# Mutations in a minibinder modelled against a Microbacteriaceae acyltransferase

The target is an acyltransferase from Microbacteriaceae.

Target sequence: MGARVHLVNLVSAVLPQTRWFSTRRRLYQWAGADLAPGVRINGGVVLQGSNVTIGEGTWVGRRTEIVPGSHAKVTIGVRCDVSQDVLFVTGTHEIGTSTRRAGPGRSDPITVGDGCWIGARATLLGGTTLGNGVVVGAGAVVMGTFPDDVLIVGTPARVVREL

Starting minibinder: MSEEEAREIIERQFERAKPFLSEEDIEFLEYFRKRVKNPEQKKRFLLVLVILVQDTPRGEEILESIKKENPEVYDEYISLLNQ

This is the structural model for those sequences.
């Protein structure tokens, strides 16, 4: 996590949760994140790095945490609604030996298309690609690639309905 | 430095910056200023102030003033730019 984004996280934590979205956005942009006009970052949101792109008009709910890697970007399209307490985490480990199960580290990007609705407490794992208009059920753990216009739920998330 | 002296420095720099800040920036900074209770929060306030005005005509003047009056804040700002 870069020192700039850490400063902005600390400053953002003292703000009211639903005010001063433009100022908050510009502070994160100064820290290196690519946040389009109309992006709203609610209170308690933490970026654990600056390799993040969020499209115009997307709202990010309270306490959501976005964990990119230096070479693993988190991309969220335009007009998305990300609910509270969502986790985007690009990093993981290969499964190692019985003496240390967390083997070599790796990170894979996360891509969310336009017009998506990510339910509360969902977790999106590295390598996840969501098409446009995807709805992710609350509490889902998402890994893999999903086409446009589907509802996905569960742990691990599966398509349960075309929309 | 006394709490009152720290408050005076913050107020002076904030007043210098206001003509170059948006109304939303001013409201945010007023909220933040009222919650500065310790030297670390004072430093964060001054850093955020510089960040918000850095691309304006007033930015260089404010940064030079901070360099003179609060060299630790200036040093941290420069360090952050070199990240």
């Amino acid at each position: 996590m870069g020192a700039r984004v850490h400063l902005v996280n600390l400053v953002s934590a003292v703000l009211p949760q639903t005010r001063w979205f433009s100022t908050r956005r510009r502070l994160y942009q100064w820290a290196g994140a690519d946040l389009a006009p109309g992006v709203r970052i609610n209170g308690g949101v933490v970026l654990q790095g600056s390799n993040v792109t969020i499209g115009e008009g997307t709202w990010v709910g309270r306490r959501t945490e976005i964990v990119p890697g230096s070479h693993a970007k988190v991309t969220i399209g335009v007009r998305c609604d990300v609910s509270q307490d969502v986790l985007f985490v690009t990093g993981t480990h290969e499964i190692g030996t019985s003496t240390r199960r967390a083997g070599p580290g790796r990170s894979d990007p996360i891509t969310v298309g336009d017009g998506c609705w990510i339910g509360a407490r969902a977790t999106l794992l590295g390598g996840t690609t969501l098409g446009n208009g995807v709805v992710v059920g609350a509490g889902a753990v998402v890994m893999g690639t999903f086409p446009d216009d589907v509802l996905i739920v569960g742990t691990p998330a599966r398509v349960v309905r075309e929309l | 430095m006394s709490e009152e002296e720290a408050r005076e420095i913050i107020e002076r720099q904030f007043e210098r910056a206001k003509p170059f800040l948006s109304e939303e920036d001013i409201e945010f900074l007023e909220y933040f200023r009222k919650r500065v209770k310790n030297p670390e929060q004072k430093k964060r306030f001054l850093l955020v102030l510089v960040i918000l005005v850095q691309d304006t005509p007033r930015g260089e003047e404010i940064l030079e003033s901070i360099k003179k009056e609060n060299p630790e804040v200036y040093d941290e700002y420069i360090s952050l730019l070199n990240q």

All structures and binding outcomes described here are computational predictions, and none has been measured.

## Glu24Lys

The Glu24Lys mutant underperforms its parent, the starting design, in silico. In binder helix 2, Glu24 rests against target Trp20 and Ser22 and hydrogen-bonds to the backbone of Phe21, Ser22 and Thr23 and to the Thr23 side chain. Lysine only grazes Trp20, probably because its amine cannot replace a carboxylate as an acceptor for backbone NH groups.

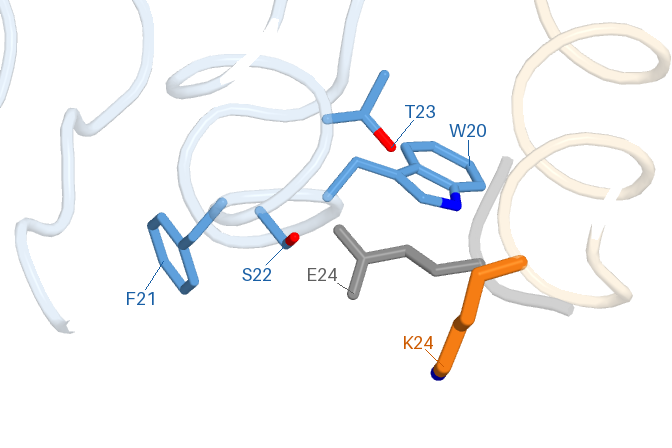
Glu24Lys, with the old side chain in gray, the new one in orange and target Trp20, Phe21, Ser22 and Thr23 in blue. Only one of the repeated predictions is pictured each time, with dashes for its possible hydrogen bonds; the discussion ignores those that don't recur across predictions.

## Leu47Met

Leu47Met leaves predicted binding about the same. Both side chains reach from binder helix 3 to target Leu7, so one hydrophobic group appears to substitute for the other. The parent is retained.

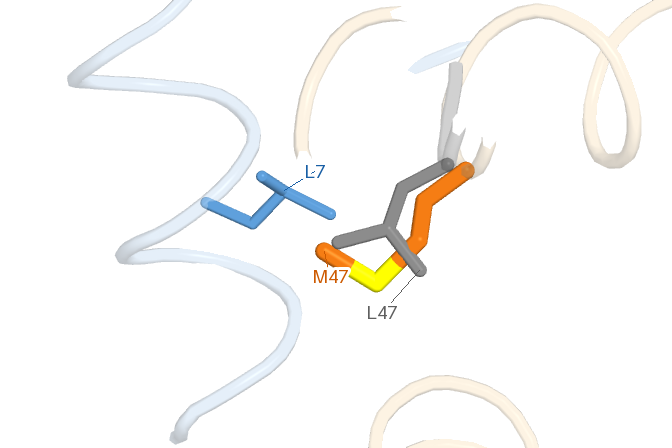
Leu47Met beside target Leu7.

## Asp25Leu

Predicted binding is weaker with Asp25Leu. Asp25, in binder helix 2, forms a hydrogen bond with target Thr23 and a salt bridge with Arg26. Leucine can form neither and meets target Trp30 instead, while binder Glu24 loses its bond to the target's Phe21 backbone. The new nonpolar contact seems a poor exchange for these polar ones.

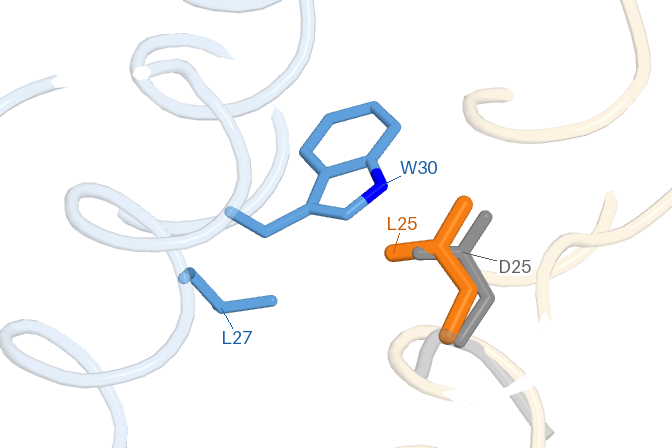
Asp25Leu near target Leu27 and Trp30, with the old binder superimposed on the new pose.

## Glu24Phe

Glu24Phe is predicted to impair binding severely. The mutant cannot be placed reliably on the target, so its contacts are uncertain. A bulky ring with no polar atoms is presumably unable to replace the glutamate's hydrogen bonds to target Phe21, Ser22 and Thr23.

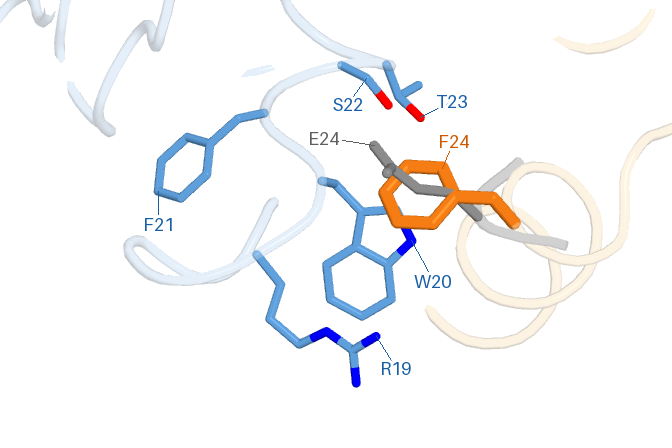
Glu24Phe with target Arg19 through Thr23.

## Leu80Tyr

The Leu80Tyr mutant is level with the parent by the score and is not kept. Leu80, in binder helix 5, lies against target Ala3, Arg4 and Trp30, and its backbone hydrogen-bonds to Arg4. Tyrosine preserves all of this and reaches target Leu7, but binder Leu81 and Gln83 lose their contacts with Arg4 and Ala3, respectively. Gains and losses may cancel.

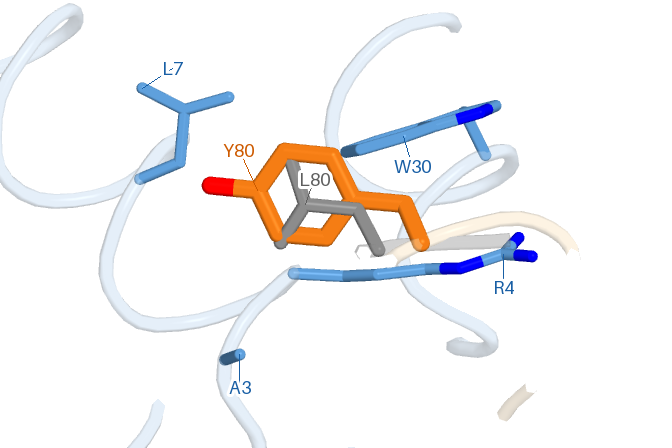
Leu80Tyr among target Ala3, Arg4, Leu7 and Trp30.

## Tyr31Trp

Tyr31Trp is expected to hurt binding. From binder helix 2, Tyr31 touches target Pro16 and Trp20. The larger indole extends to Val14 and Leu15 as well, but binder Glu27 no longer hydrogen-bonds to Trp20. The extra bulk may disturb the fit around that residue, despite covering more surface.

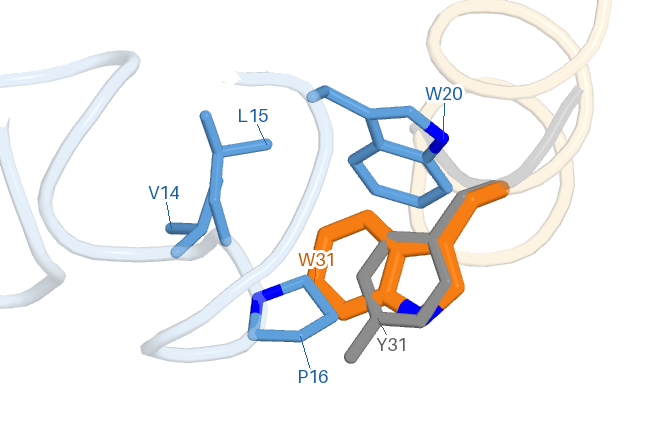
Tyr31Trp with target Val14, Leu15, Pro16 and Trp20.

## Val48Ile

Val48Ile makes little difference in silico, and the parent stands. Val48, in binder helix 3, contacts target Val11, and the longer isoleucine adds target Leu7 and Leu27. This hydrophobic patch seems to accommodate the extra carbon without rewarding it.

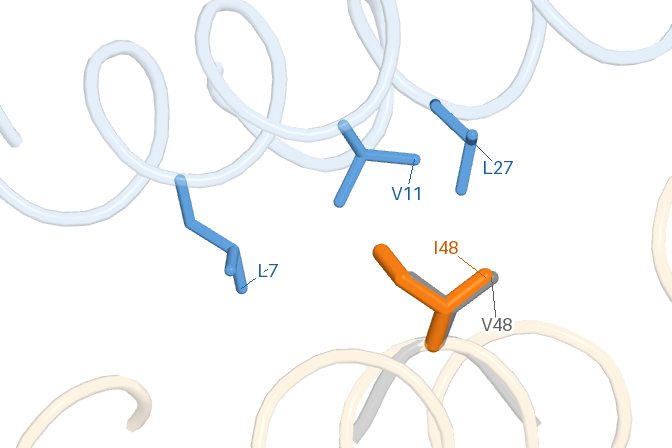
Val48Ile facing target Leu7, Val11 and Leu27.

## Phe28Met

The Phe28Met mutant outperforms the starting design in silico and becomes the parent. Phe28, in binder helix 2, sits among target Val11, Leu15, Trp20, Thr23 and Leu27. Methionine gives up Val11 and Leu27, while binder Glu24 now nestles against target Thr23 and binder Tyr31 against target Leu15. A flexible hydrophobic chain may let the helix settle better than a rigid ring does.

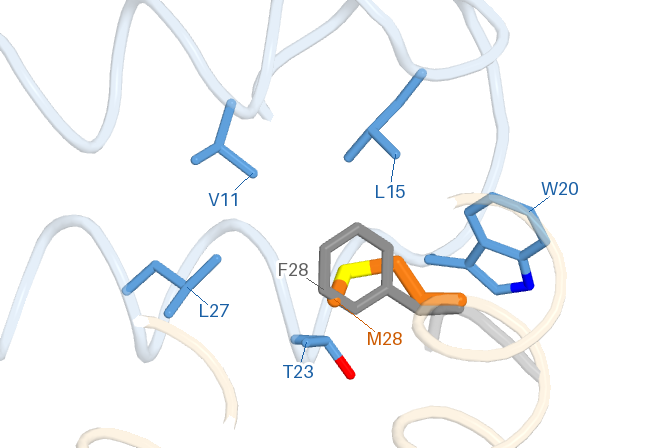
Phe28Met surrounded by target Val11, Leu15, Trp20, Thr23 and Leu27.

## Met28Asp

With Met28Asp, predicted binding is much weaker than for the new parent. Aspartate gains a hydrogen bond to target Thr23 and still touches Trp20, but loses Leu15. Binder Glu24 also loses its bonds to the backbone of target Phe21 and Thr23. Placing a charge in this largely nonpolar site is probably costly, so Met28 stays.

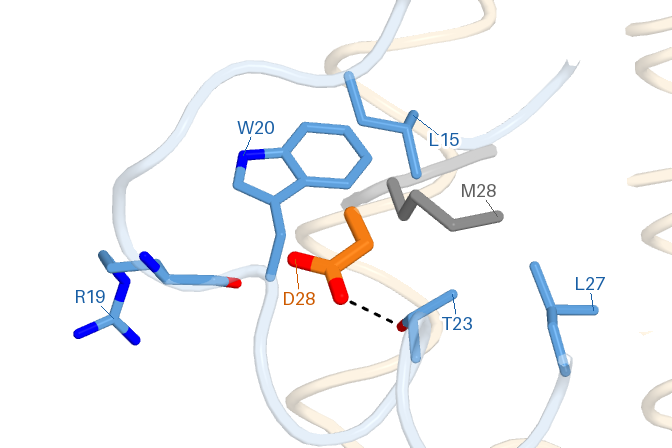
Met28Asp with target Leu15, Arg19, Trp20, Thr23 and Leu27.

## Ile51Leu

Ile51Leu is far inferior to the parent by the score. Ile51, in binder helix 3, leans on target Trp30. Leucine keeps that contact and adds target Leu27, whereas binder Leu52 loses Leu27 and binder Gln54 loses its hydrogen bond to Trp30. The branching of the side chain may matter, although these modest shifts do not explain so large a drop.

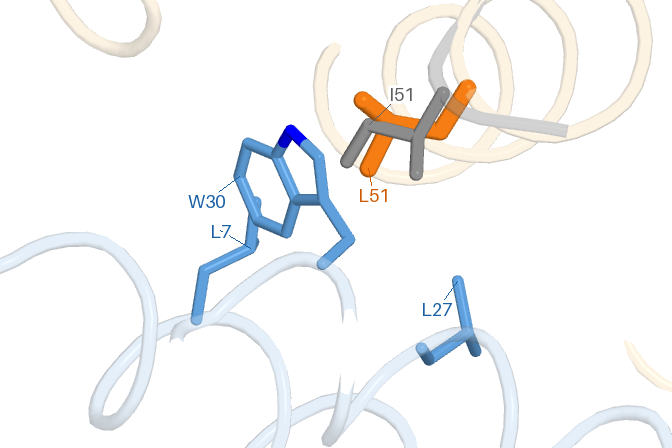
Ile51Leu near target Leu7, Leu27 and Trp30.

## Leu80Met

Leu80Met is expected neither to help nor to hurt, and is not adopted. Like tyrosine, methionine maintains the contacts with target Ala3, Arg4 and Trp30 and extends to Leu7. Elsewhere, the salt bridge from binder Glu27 to target Arg19 disappears. Position 80 appears to accept large, mostly nonpolar side chains of varied shape.

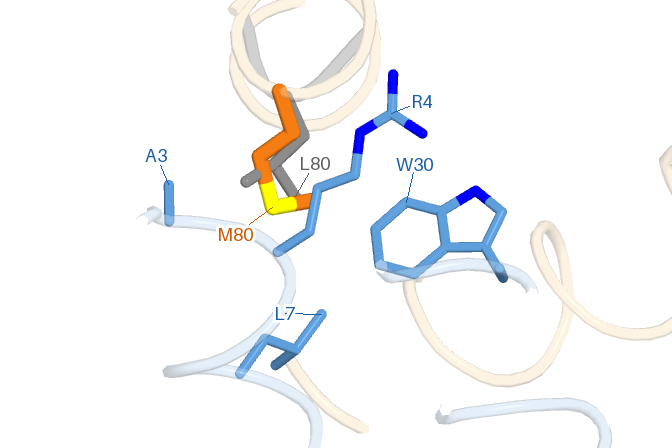
Leu80Met among target Ala3, Arg4, Leu7 and Trp30.

## Leu47Phe

Predicted binding is essentially unchanged by Leu47Phe, so leucine remains. The ring still contacts only target Leu7. Nearby, binder Leu81 gains a contact with target Trp30 and binder Gln54 loses its bond to it. Together with the methionine result, this suggests a position tolerant of different hydrophobic shapes.

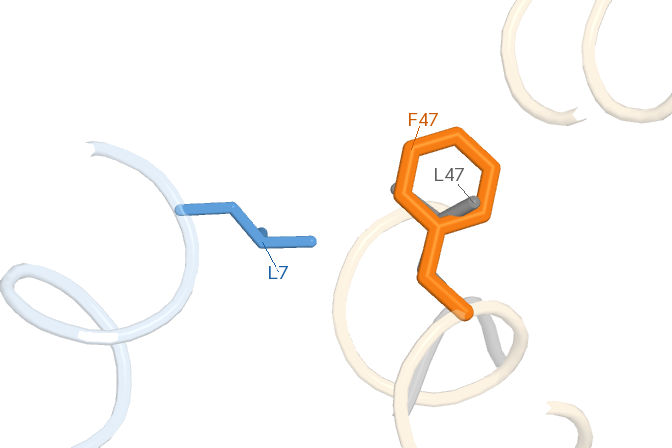
Leu47Phe beside target Leu7.

## Gln54Ile

The Gln54Ile mutant performs much like the parent in silico and is set aside. Gln54, in binder helix 3, hydrogen-bonds to target Trp30, whereas isoleucine makes no lasting contact with the target. The backbone of binder Leu52 gains a bond to target Arg26. Either this compensates, or the glutamine's bond contributes little.

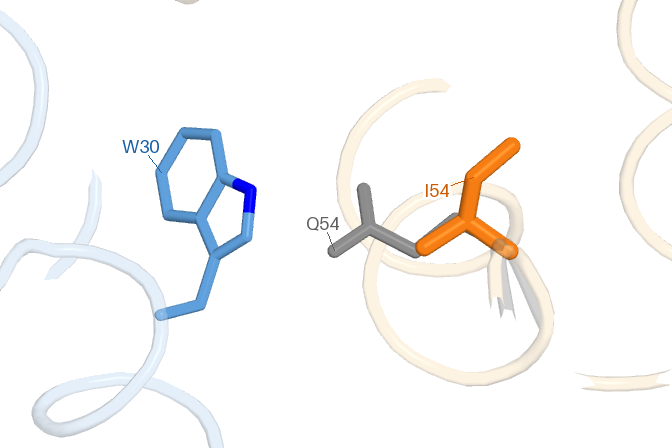
Gln54Ile near target Trp30.

## Glu24Leu

Glu24Leu is predicted to impair binding sharply. Leucine touches target Trp20 but forfeits the hydrogen bonds to Phe21, Ser22 and Thr23, and binder Glu27 loses its bond to Trp20. Lysine, phenylalanine and leucine all lack an acceptor for the target backbone, which is the likeliest reason that each underperforms glutamate.

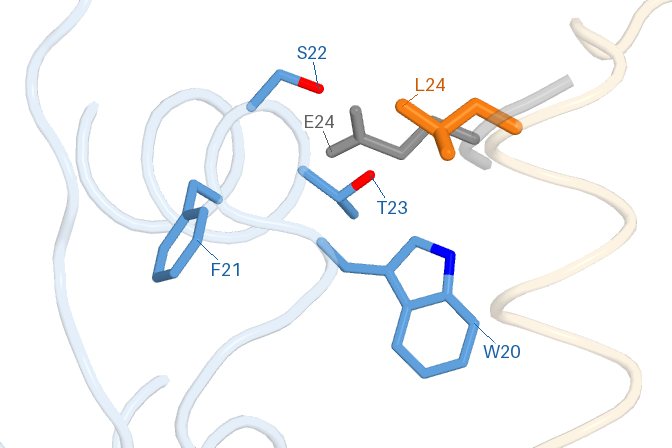
Glu24Leu with target Trp20, Phe21, Ser22 and Thr23.

## Leu80Gln

The Leu80Gln mutant underperforms the parent by a wide margin in silico. Glutamine retains the contacts with target Ala3, Arg4 and Trp30 and even adds a hydrogen bond to the Arg4 backbone, though binder Val48 and Gln54 lose contact with target Leu27 and Trp30, respectively. Since tyrosine and methionine are tolerated, the likely cost is the replacement of hydrophobic surface with an amide that prefers water.

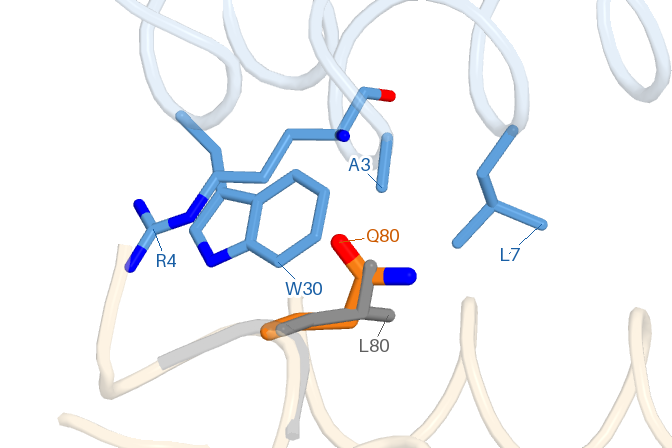
Leu80Gln among target Ala3, Arg4, Leu7 and Trp30.

## Tyr31Lys

Tyr31Lys is expected to hurt binding greatly. In this parent, the tyrosine covers target Leu15, Pro16 and Trp20, of which lysine retains only Trp20. Binder Glu27 loses its bond to Trp20, and a new bond from binder Arg35 to the target's Val14 backbone does not appear to compensate. Given the milder setback with tryptophan, this loop seems to suit an aromatic ring of tyrosine's size.

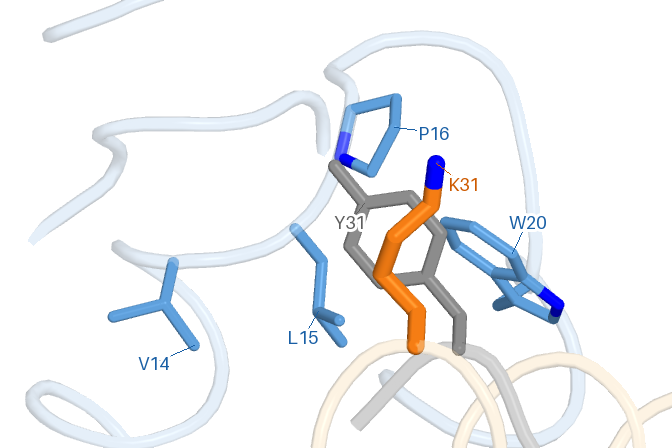
Tyr31Lys with target Val14, Leu15, Pro16 and Trp20.

## Phe32Leu

Phe32Leu is predicted to improve binding and joins Phe28Met in the parent. Phe32, in binder helix 2, contacts target Val11 and Val14, while leucine turns to Leu15. Around it, binder Met28 reaches target Leu27, binder Tyr31 hydrogen-bonds to the target's Val14 backbone, and binder Arg44 shifts from target Leu10 to Val11. The smaller side chain may give its neighbours room to fit more closely.

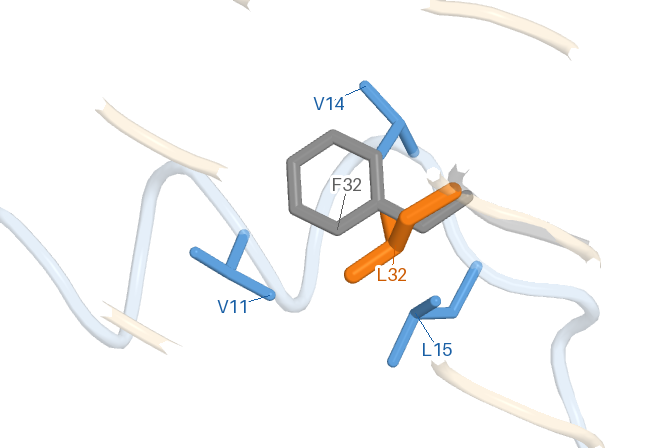
Phe32Leu facing target Val11, Val14 and Leu15.

## Glu27Gln

Glu27Gln is comparable to the updated parent by the score and is not carried forward. In binder helix 2, Glu27 forms a salt bridge with target Arg19 and both touches and hydrogen-bonds to Trp20. Glutamine loses only the salt bridge, which suggests that the charge here is dispensable.

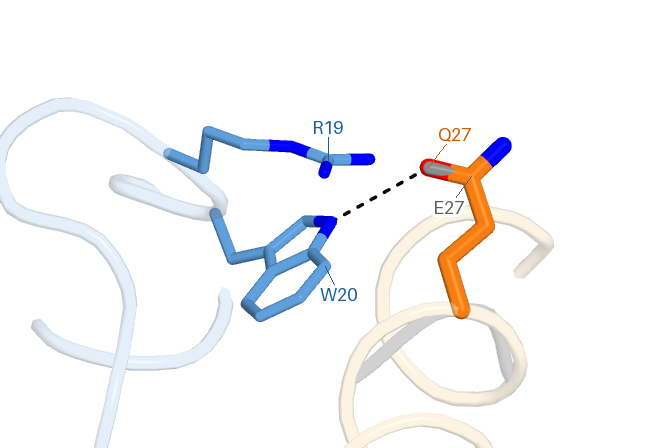
Glu27Gln with target Arg19 and Trp20.

## Final design and target preferences

The best design is Phe28Met + Phe32Leu. Its predicted binding is much stronger than that of the starting design, and its interface is modelled with confidence.

Final sequence: MSEEEAREIIERQFERAKPFLSEEDIEMLEYLRKRVKNPEQKKRFLLVLVILVQDTPRGEEILESIKKENPEVYDEYISLLNQ

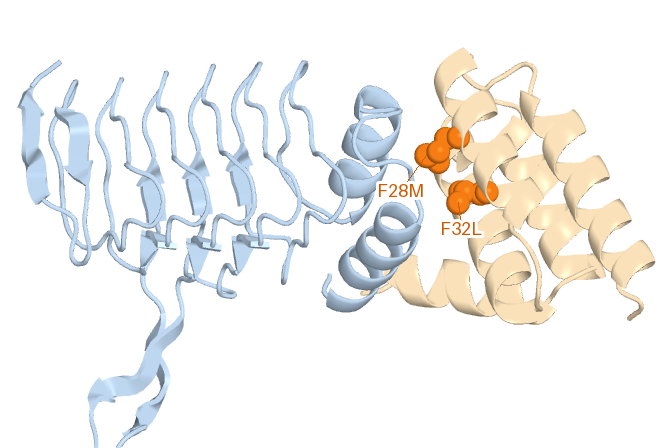
The final complex, with the target in pale blue, the binder in pale orange and the side chains that differ from the start as orange spheres.

The predictions favor a polar anchor next to a closely fitted hydrophobic surface. Binder Glu24 provides the anchor by hydrogen-bonding to target Phe21, Ser22 and Thr23, supported by binder Asp25 at target Thr23 and Arg26. Around target Leu15, Pro16 and Trp20, the preferred binder residues are methionine at 28 and leucine at 32, both slimmer than phenylalanine, with tyrosine at 31. Near target Trp30, binder position 51 favors isoleucine over leucine, and position 80 accepts leucine, methionine or tyrosine.

Binder positions 47 and 48 tolerate the hydrophobic replacements tried, and neither the charge at 27 nor the hydrogen bond at 54 appears essential. The predictions argue against removing the carboxylates at 24 and 25, placing charge at 28 or 31, enlarging the ring at 31, or putting an amide at 80. Reaching more target residues is not, by itself, a reliable sign of stronger predicted binding.